Target: DUF6957 family protein, from Bacteria: MSTPTEALNGLDLCVQEAADLVEREYGPGQRWCLVKHWTMLTVAGVGQPLLYAETVIHDSAGRFAQGEWVRTSPAVEPPANGLFRTRNTLYILNGPGAAASTTPQVVLSLH
Starting binder, a nanobody, with both chains numbered sequentially as shown: QVQLQESGGGLVQAGGSLRVSCAASGRVSRSDTLAWFRQAPGKEREFLAAMFHDGLAFYGDSVRGRFTISRDYAKNSVDLQLDGLRPEDTAVYYCAAYLRRSGIDRSPPPVYWGQGTQVTVSS
Both the structures and the binding changes described here are computed predictions; none of them has been measured.

Q: Is the binder predicted to bind the target better with Arg101 to Lys and Asp105 to Ile?
A: No, far worse, by prediction. Both positions lie in CDR3 of the starting design, which is the current lead. There, Arg101 lightly touches the target's Trp69 and His111, while the backbone of Asp105 hydrogen-bonds to Trp69. The altered loop cannot be placed reliably, so its new contacts are unknown. Lysine keeps the positive charge, whereas isoleucine swaps a charged side chain for a bulky nonpolar one, which may suit this spot poorly. The two substitutions come together, so neither can be blamed alone. The lead stays unchanged.

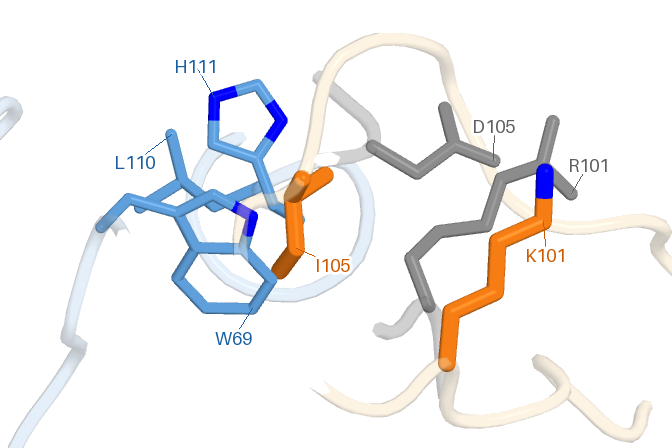
Arg101 to Lys and Asp105 to Ile laid onto the earlier design's pose, with old side chains gray, new ones orange, and the target's Trp69, Leu110 and His111 blue. The close-ups each come from a single predicted structure, whose polar contacts are dashed; the text counts only contacts that most of the models share.

Q: Is Ile104 to Tyr expected to be affinity-enhancing or affinity-reducing?
A: Expected to be enhancing. Ile104, in CDR3, only grazes the target's Glu68 and Trp69. In the model, Tyr104 lies against Gly67 and Glu68, and its side chain hydrogen-bonds to the backbone of Gln66. Elsewhere, the binder's framework residue Arg64 gains a side-chain hydrogen bond to the backbone of Ala44 and contact with Gly45. Tyrosine's larger surface probably helps, though this comparison cannot say how much the new hydrogen bond matters. Tyr104 is carried forward in the new current lead.

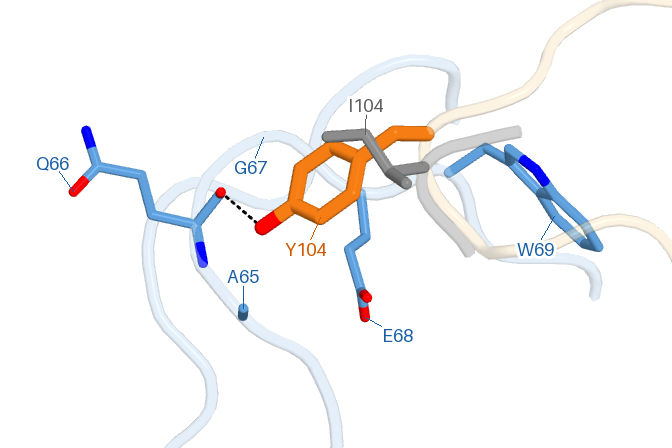
Ile104 to Tyr, shown with the target's Ala65, Gln66, Gly67, Glu68 and Trp69.

Q: Explain how Gly103 to Tyr is predicted to change binding to the target.
A: It badly erodes binding, according to the prediction. Gly103 sits in CDR3 beside Tyr104, and it has no side chain to offer. Its contribution comes from its backbone, which hydrogen-bonds to the target's Trp69, including a bond to that residue's own backbone. With tyrosine here, the model gives no trustworthy placement. A likely reason is size: a large ring has to fit where the backbone lies close to the target. The current lead keeps Gly103.

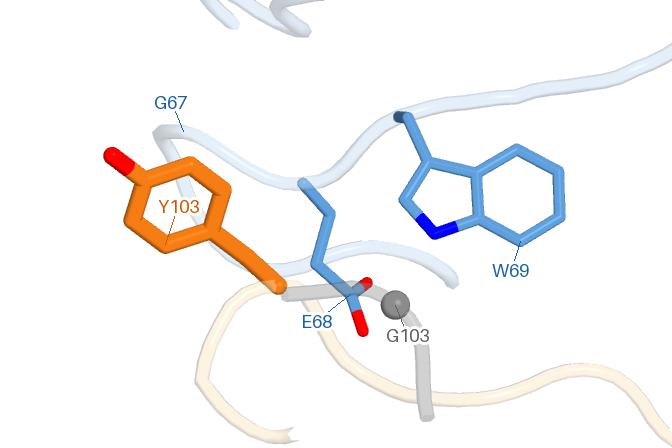
Gly103 to Tyr, shown with the target's Gly67, Glu68 and Trp69.

Q: Is the Ala57 to Ile variant predicted to be a stronger binder?
A: Yes, stronger, by prediction. Ala57 is in CDR2 and has no steady contact with the target in the current lead. Ile57 reaches only far enough to brush the target's Val46. Both side chains are nonpolar, so the larger one may add a little greasy surface near that valine, but so faint a contact does not fully explain the gain. Ile57 joins Tyr104 in the current lead.

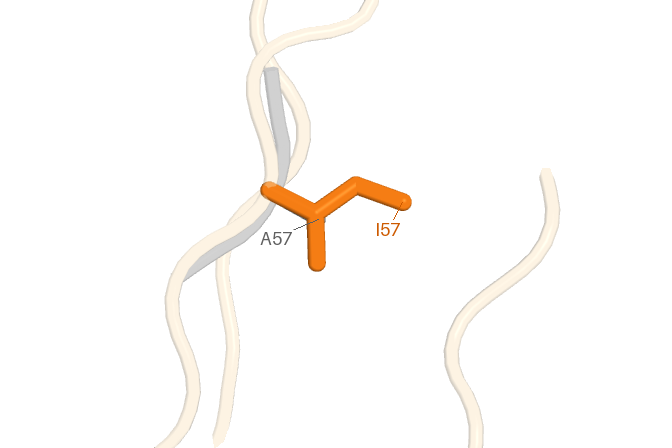
Ala57 to Ile, with no target residue close enough to be drawn.

Q: Identify the predicted impact of Phe52 to Leu and Gly103 to Thr on the binding strength of this binder.
A: Binding strength is predicted to decrease greatly. Phe52, in CDR2, rests against the target's Val107 and Leu108; Leu52 keeps only the Leu108 contact. At position 103, threonine's side chain gains a hydrogen bond to Glu68 and contact with Glu68 and Trp69, but the backbone-to-backbone bond with Trp69 disappears. Ser102 also loses its backbone bond to Trp69, and Tyr104 its bond to Gln66. The added side-chain contacts apparently do not make up for these losses. Because the substitutions are paired, their shares remain unknown, and neither is kept.

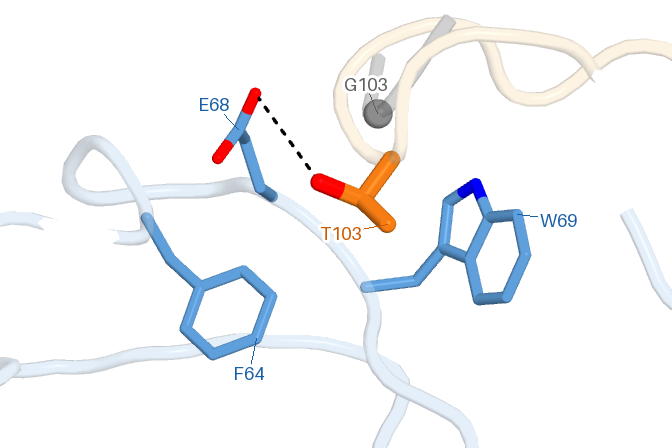
Gly103 to Thr, shown with the target's Phe64, Glu68 and Trp69.

Q: Is the binder predicted to bind the target better with Pro108 to Phe?
A: No, far worse, by prediction. Pro108 lies late in CDR3 and makes only slight contact with the target's Ser109, so there is little direct contact to lose. The phenylalanine variant has no dependable modelled placement. Phenylalanine is much larger than proline, and the loop may have no room for it, though the contacts cannot confirm this. Pro108 remains in the current lead.

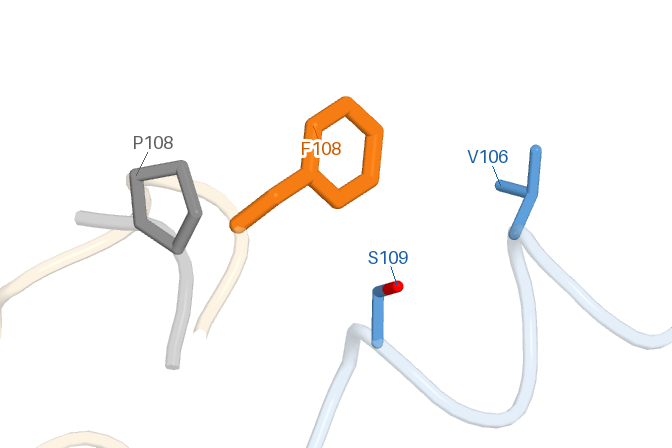
Pro108 to Phe, shown with the target's Val106 and Ser109.

Q: Is Asp105 to Ser expected to be affinity-enhancing or affinity-reducing?
A: Expected to be neither. In the current lead, Asp105 meets the target through a backbone hydrogen bond to Trp69, and Ser105 keeps that bond. The neighboring Arg106 does lose its backbone bond to His111, with no clear predicted cost. Since serine has no charge, the negative charge of aspartate seems unnecessary here. With no predicted gain, the current lead retains Asp105.

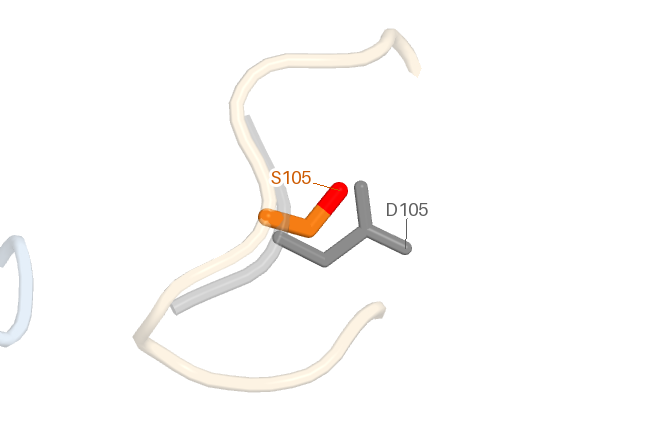
Asp105 to Ser, with no target residue close enough to be drawn.

Q: Explain how Pro109 to Val is predicted to change binding to the target.
A: It severely erodes binding, by prediction. Pro109, near the end of CDR3, lies against the target's Ser109 and His111. Once valine replaces it, the model no longer places the binder with any certainty. Valine is also nonpolar and of similar size, so neither polarity nor bulk offers an obvious reason, and the contacts do not supply one. Pro109 stays in the current lead.

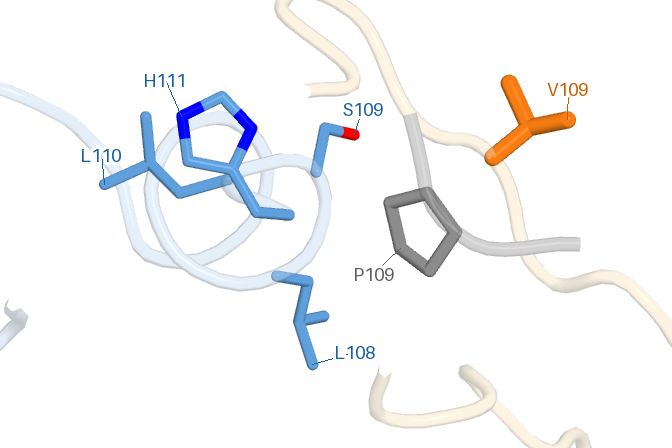
Pro109 to Val laid onto the earlier design's pose, with the target's Leu108, Ser109, Leu110 and His111.

Q: Is the variant with Phe58 to Leu and Ser102 to Asn predicted to be a stronger binder?
A: Yes, stronger, by prediction. Phe58, at the end of CDR2, touches the target's Val43, Val46, Leu50, Pro104 and Val107; the smaller Leu58 keeps only Pro104 and Val107. In CDR3, Asn102 preserves the backbone hydrogen bond to Trp69 that Ser102 makes. The contact list therefore shrinks while predicted binding improves, and the contacts do not explain why. Nor can the gain be assigned to one substitution. Both Leu58 and Asn102 enter the new current lead.

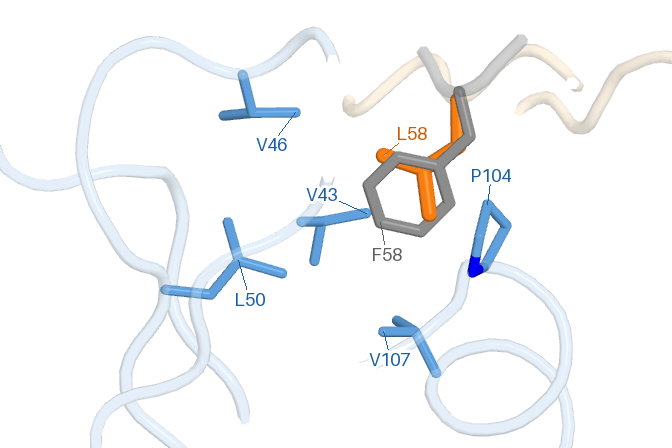
Phe58 to Leu, shown with the target's Val43, Val46, Leu50, Pro104 and Val107.

Q: Identify the predicted impact of Leu58 to Ala and Tyr98 to Leu on the binding strength of this binder.
A: Binding strength is predicted to decrease greatly. In the current lead, Leu58 covers the target's Pro104 and Val107, while Tyr98, in CDR3, lies against Leu108. Neither replacement has a reliable modelled position. Alanine offers much less nonpolar surface than leucine, and leucine lacks tyrosine's aromatic ring, so both changes could weaken this greasy patch. The round does not separate them, and the lead is unchanged.

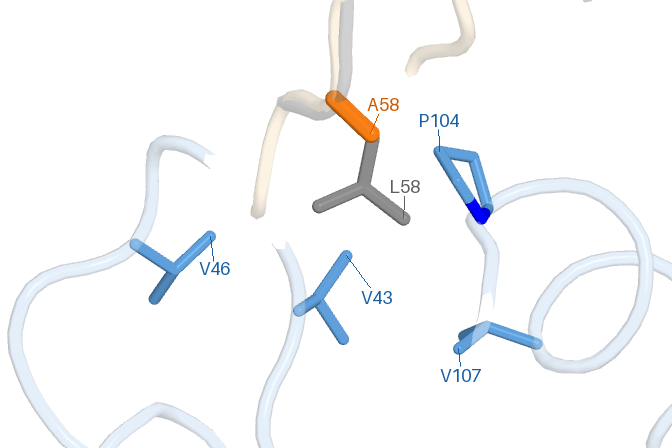
Leu58 to Ala laid onto the earlier design's pose, with the target's Val43, Val46, Pro104 and Val107.

Q: Is the binder predicted to bind the target better with Arg101 to Ala and Arg106 to Asn?
A: No, far worse, by prediction. In the current lead, Arg101 touches His111 and shares a backbone-to-backbone hydrogen bond with it. Arg106 also touches His111 and bonds to it through its backbone, while its side chain hydrogen-bonds to the backbone of Glu54 and Gly67. Neither Ala101 nor Asn106 keeps a steady target contact, and bonds from Gly103, Tyr104 and Asp105 are lost too. Both new side chains are shorter and uncharged, which probably matters, but the blame cannot be divided. Both arginines stay.

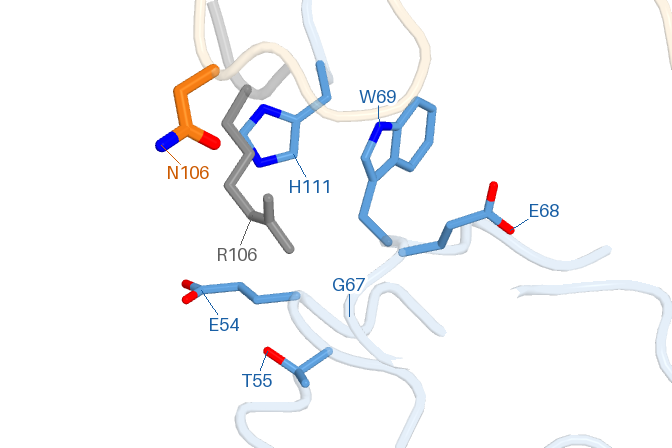
Arg106 to Asn, shown with the target's Glu54, Thr55, Gly67, Glu68, Trp69 and His111.

Q: Is Tyr98 to Ser expected to be affinity-enhancing or affinity-reducing?
A: Expected to be strongly reducing. Tyr98 lies against the target's Leu108. Ser98 still touches Leu108 and even gains hydrogen bonds to its backbone and to His111, but the binder shifts on the target. Framework residue Phe47 loses its contacts with Gln105 and Leu108, and Ala50, in CDR2, also loses Leu108. Serine is small and polar, so it is probably a poor substitute for an aromatic ring beside a leucine. Tyr98 remains in the current lead.

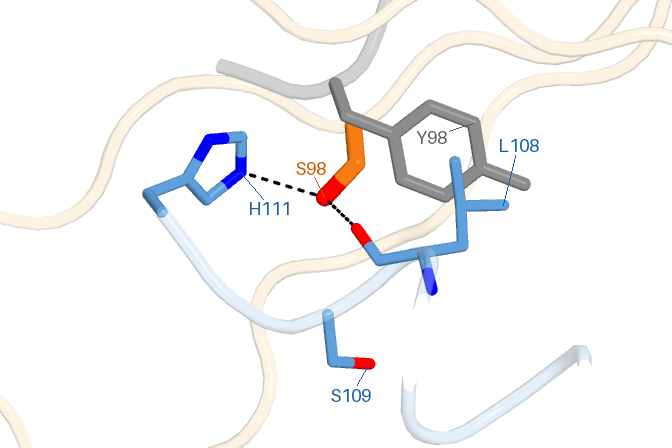
Tyr98 to Ser, shown with the target's Leu108, Ser109 and His111.

Q: Explain how Asp105 to Ile and Pro108 to Ile are predicted to change binding to the target.
A: Together they erode binding, by prediction. Ile105 loses the backbone hydrogen bond to Trp69, and Ile108 trades a faint touch on Ser109 for one on His111. Asn102 also loses its backbone bond to Trp69, and Arg101 its contact with His111. Bulky, nonpolar isoleucine may disturb the loop at either position, but the pairing hides which matters more. The current lead keeps Asp105 and Pro108.

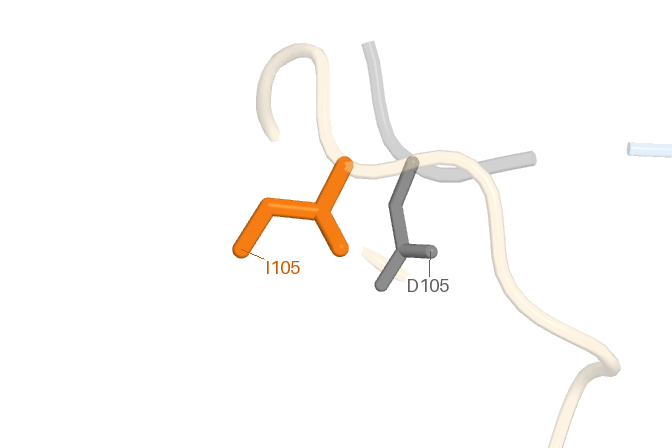
Asp105 to Ile, with no target residue close enough to be drawn.

Q: Is the Leu58 to Arg variant predicted to be a stronger binder?
A: No, it is predicted to be a far weaker binder. Leu58 sits against the target's Pro104 and Val107. Arg58 instead forms a salt bridge with Glu54 and touches Ser109 and His111, with the binder in a different pose. A long, charged side chain is a poor match for the nonpolar surface that leucine covers, and the new salt bridge evidently does not compensate in the prediction. Leu58 is retained.

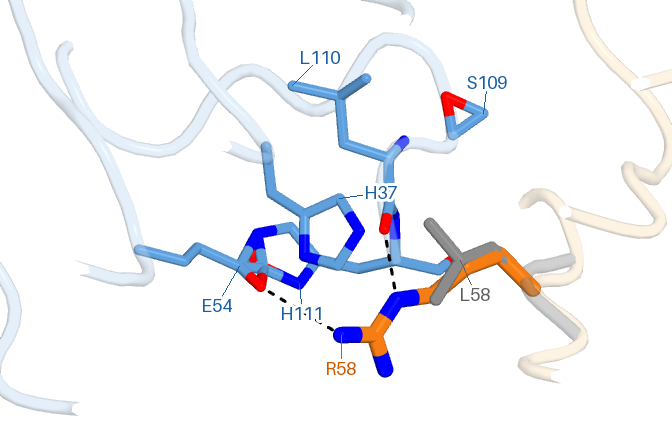
Leu58 to Arg, with the old binder laid onto the new pose and the target's His37, Glu54, Ser109, Leu110 and His111.

Q: Identify the predicted impact of Tyr98 to Phe on the binding strength of this binder.
A: Binding strength is predicted to be essentially unaffected. Phe98 keeps the contact with the target's Leu108 that Tyr98 makes. The two side chains share an aromatic ring and differ by one hydroxyl group, so the ring appears to matter here and the hydroxyl does not. The current lead keeps Tyr98.

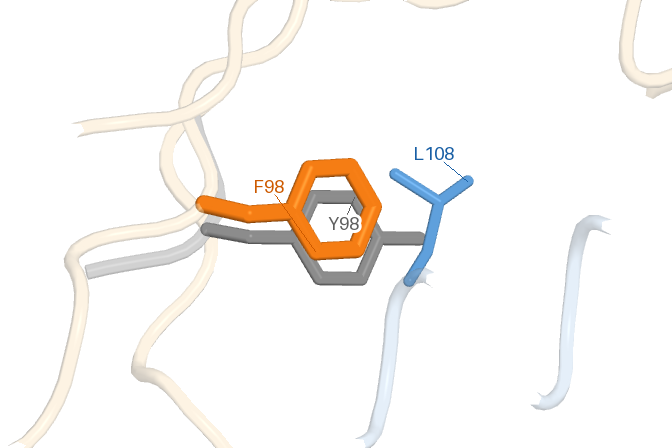
Tyr98 to Phe, shown with the target's Leu108.

Q: Is the binder predicted to bind the target better with Tyr104 to Val?
A: No, about the same, by prediction. Val104 gives up the side-chain hydrogen bond to the backbone of Gln66 and the contact with Gly67, keeping only Glu68. Leu58 meanwhile gains contact with Val43, which may offset part of the loss. Tyrosine's hydrogen bond thus seems dispensable in this background. Tyr104 stays in the current lead.

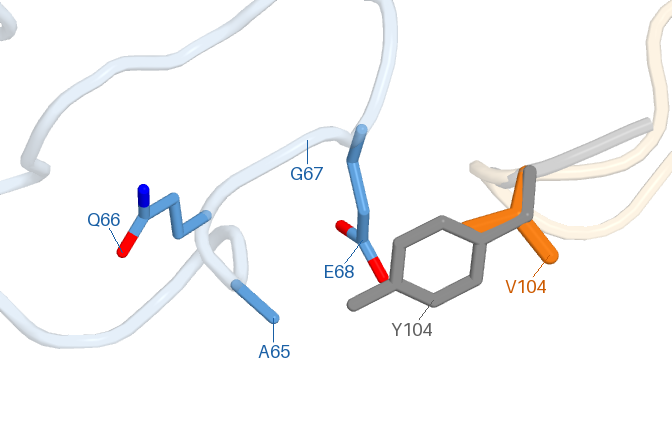
Tyr104 to Val, shown with the target's Ala65, Gln66, Gly67 and Glu68.

Q: Are Asp54 to Glu and Leu56 to Ala expected to be affinity-enhancing or affinity-reducing?
A: Expected to be strongly reducing. Both positions are in CDR2. Asp54 forms a salt bridge with the target's Arg71, and Leu56 covers Leu50, Arg71 and Pro74. Glu54 keeps the negative charge but loses the salt bridge, lightly touching Arg63 and Phe64 instead; Ala56 reaches only Ser73. Glutamate's extra length and alanine's small size may both hurt, but their effects are not separated. Neither substitution is kept.

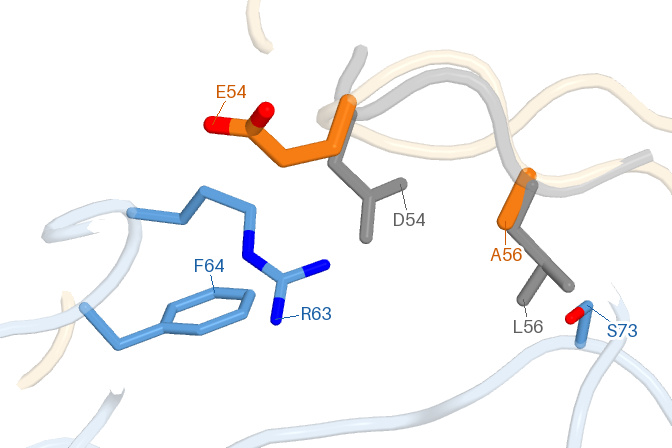
Leu56 to Ala and Asp54 to Glu, with the old binder laid onto the new pose and the target's Arg63, Phe64 and Ser73.

The overall best design carries Ala57 to Ile, Phe58 to Leu, Ser102 to Asn and Ile104 to Tyr, and is predicted to bind far better than the starting nanobody: QVQLQESGGGLVQAGGSLRVSCAASGRVSRSDTLAWFRQAPGKEREFLAAMFHDGLILYGDSVRGRFTISRDYAKNSVDLQLDGLRPEDTAVYYCAAYLRRNGYDRSPPPVYWGQGTQVTVSS

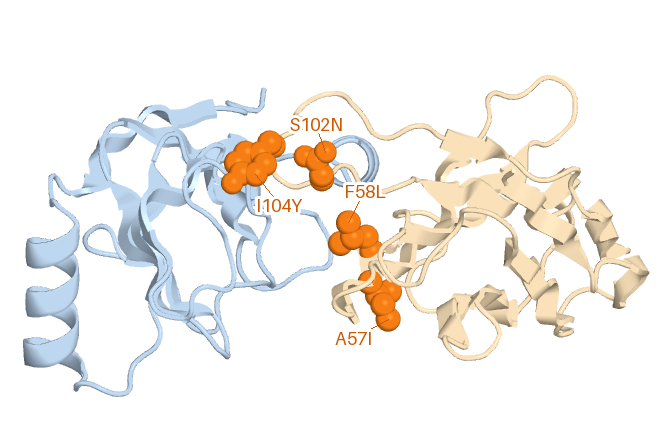
The whole final complex, with the target pale blue, the binder pale orange, and the side chains that differ from the start shown as orange spheres.

Q: What does this target want from a binder?
A: The predictions favor a nonpolar patch joined to a CDR3 loop rich in hydrogen bonds. Position 98 needs an aromatic ring against Leu108: phenylalanine serves as well as tyrosine, but serine does not. Position 58 favors leucine beside Pro104 and Val107, and arginine should be avoided. Isoleucine at 57 helps, for reasons the contacts leave unclear.

In CDR3, glycine at 103 keeps the backbone close to Trp69; tyrosine fails there, and threonine fails alongside another change. Position 105 accepts aspartate or serine, while isoleucine appears only in weaker pairs. Prolines at 108 and 109 are best left alone. At 104, tyrosine improves on isoleucine, yet valine later does about as well, so its hydrogen bond is not essential. Arg101 and Arg106, like Asp54 and Leu56, look worth keeping, but each pair was changed only together, so their separate importance remains open.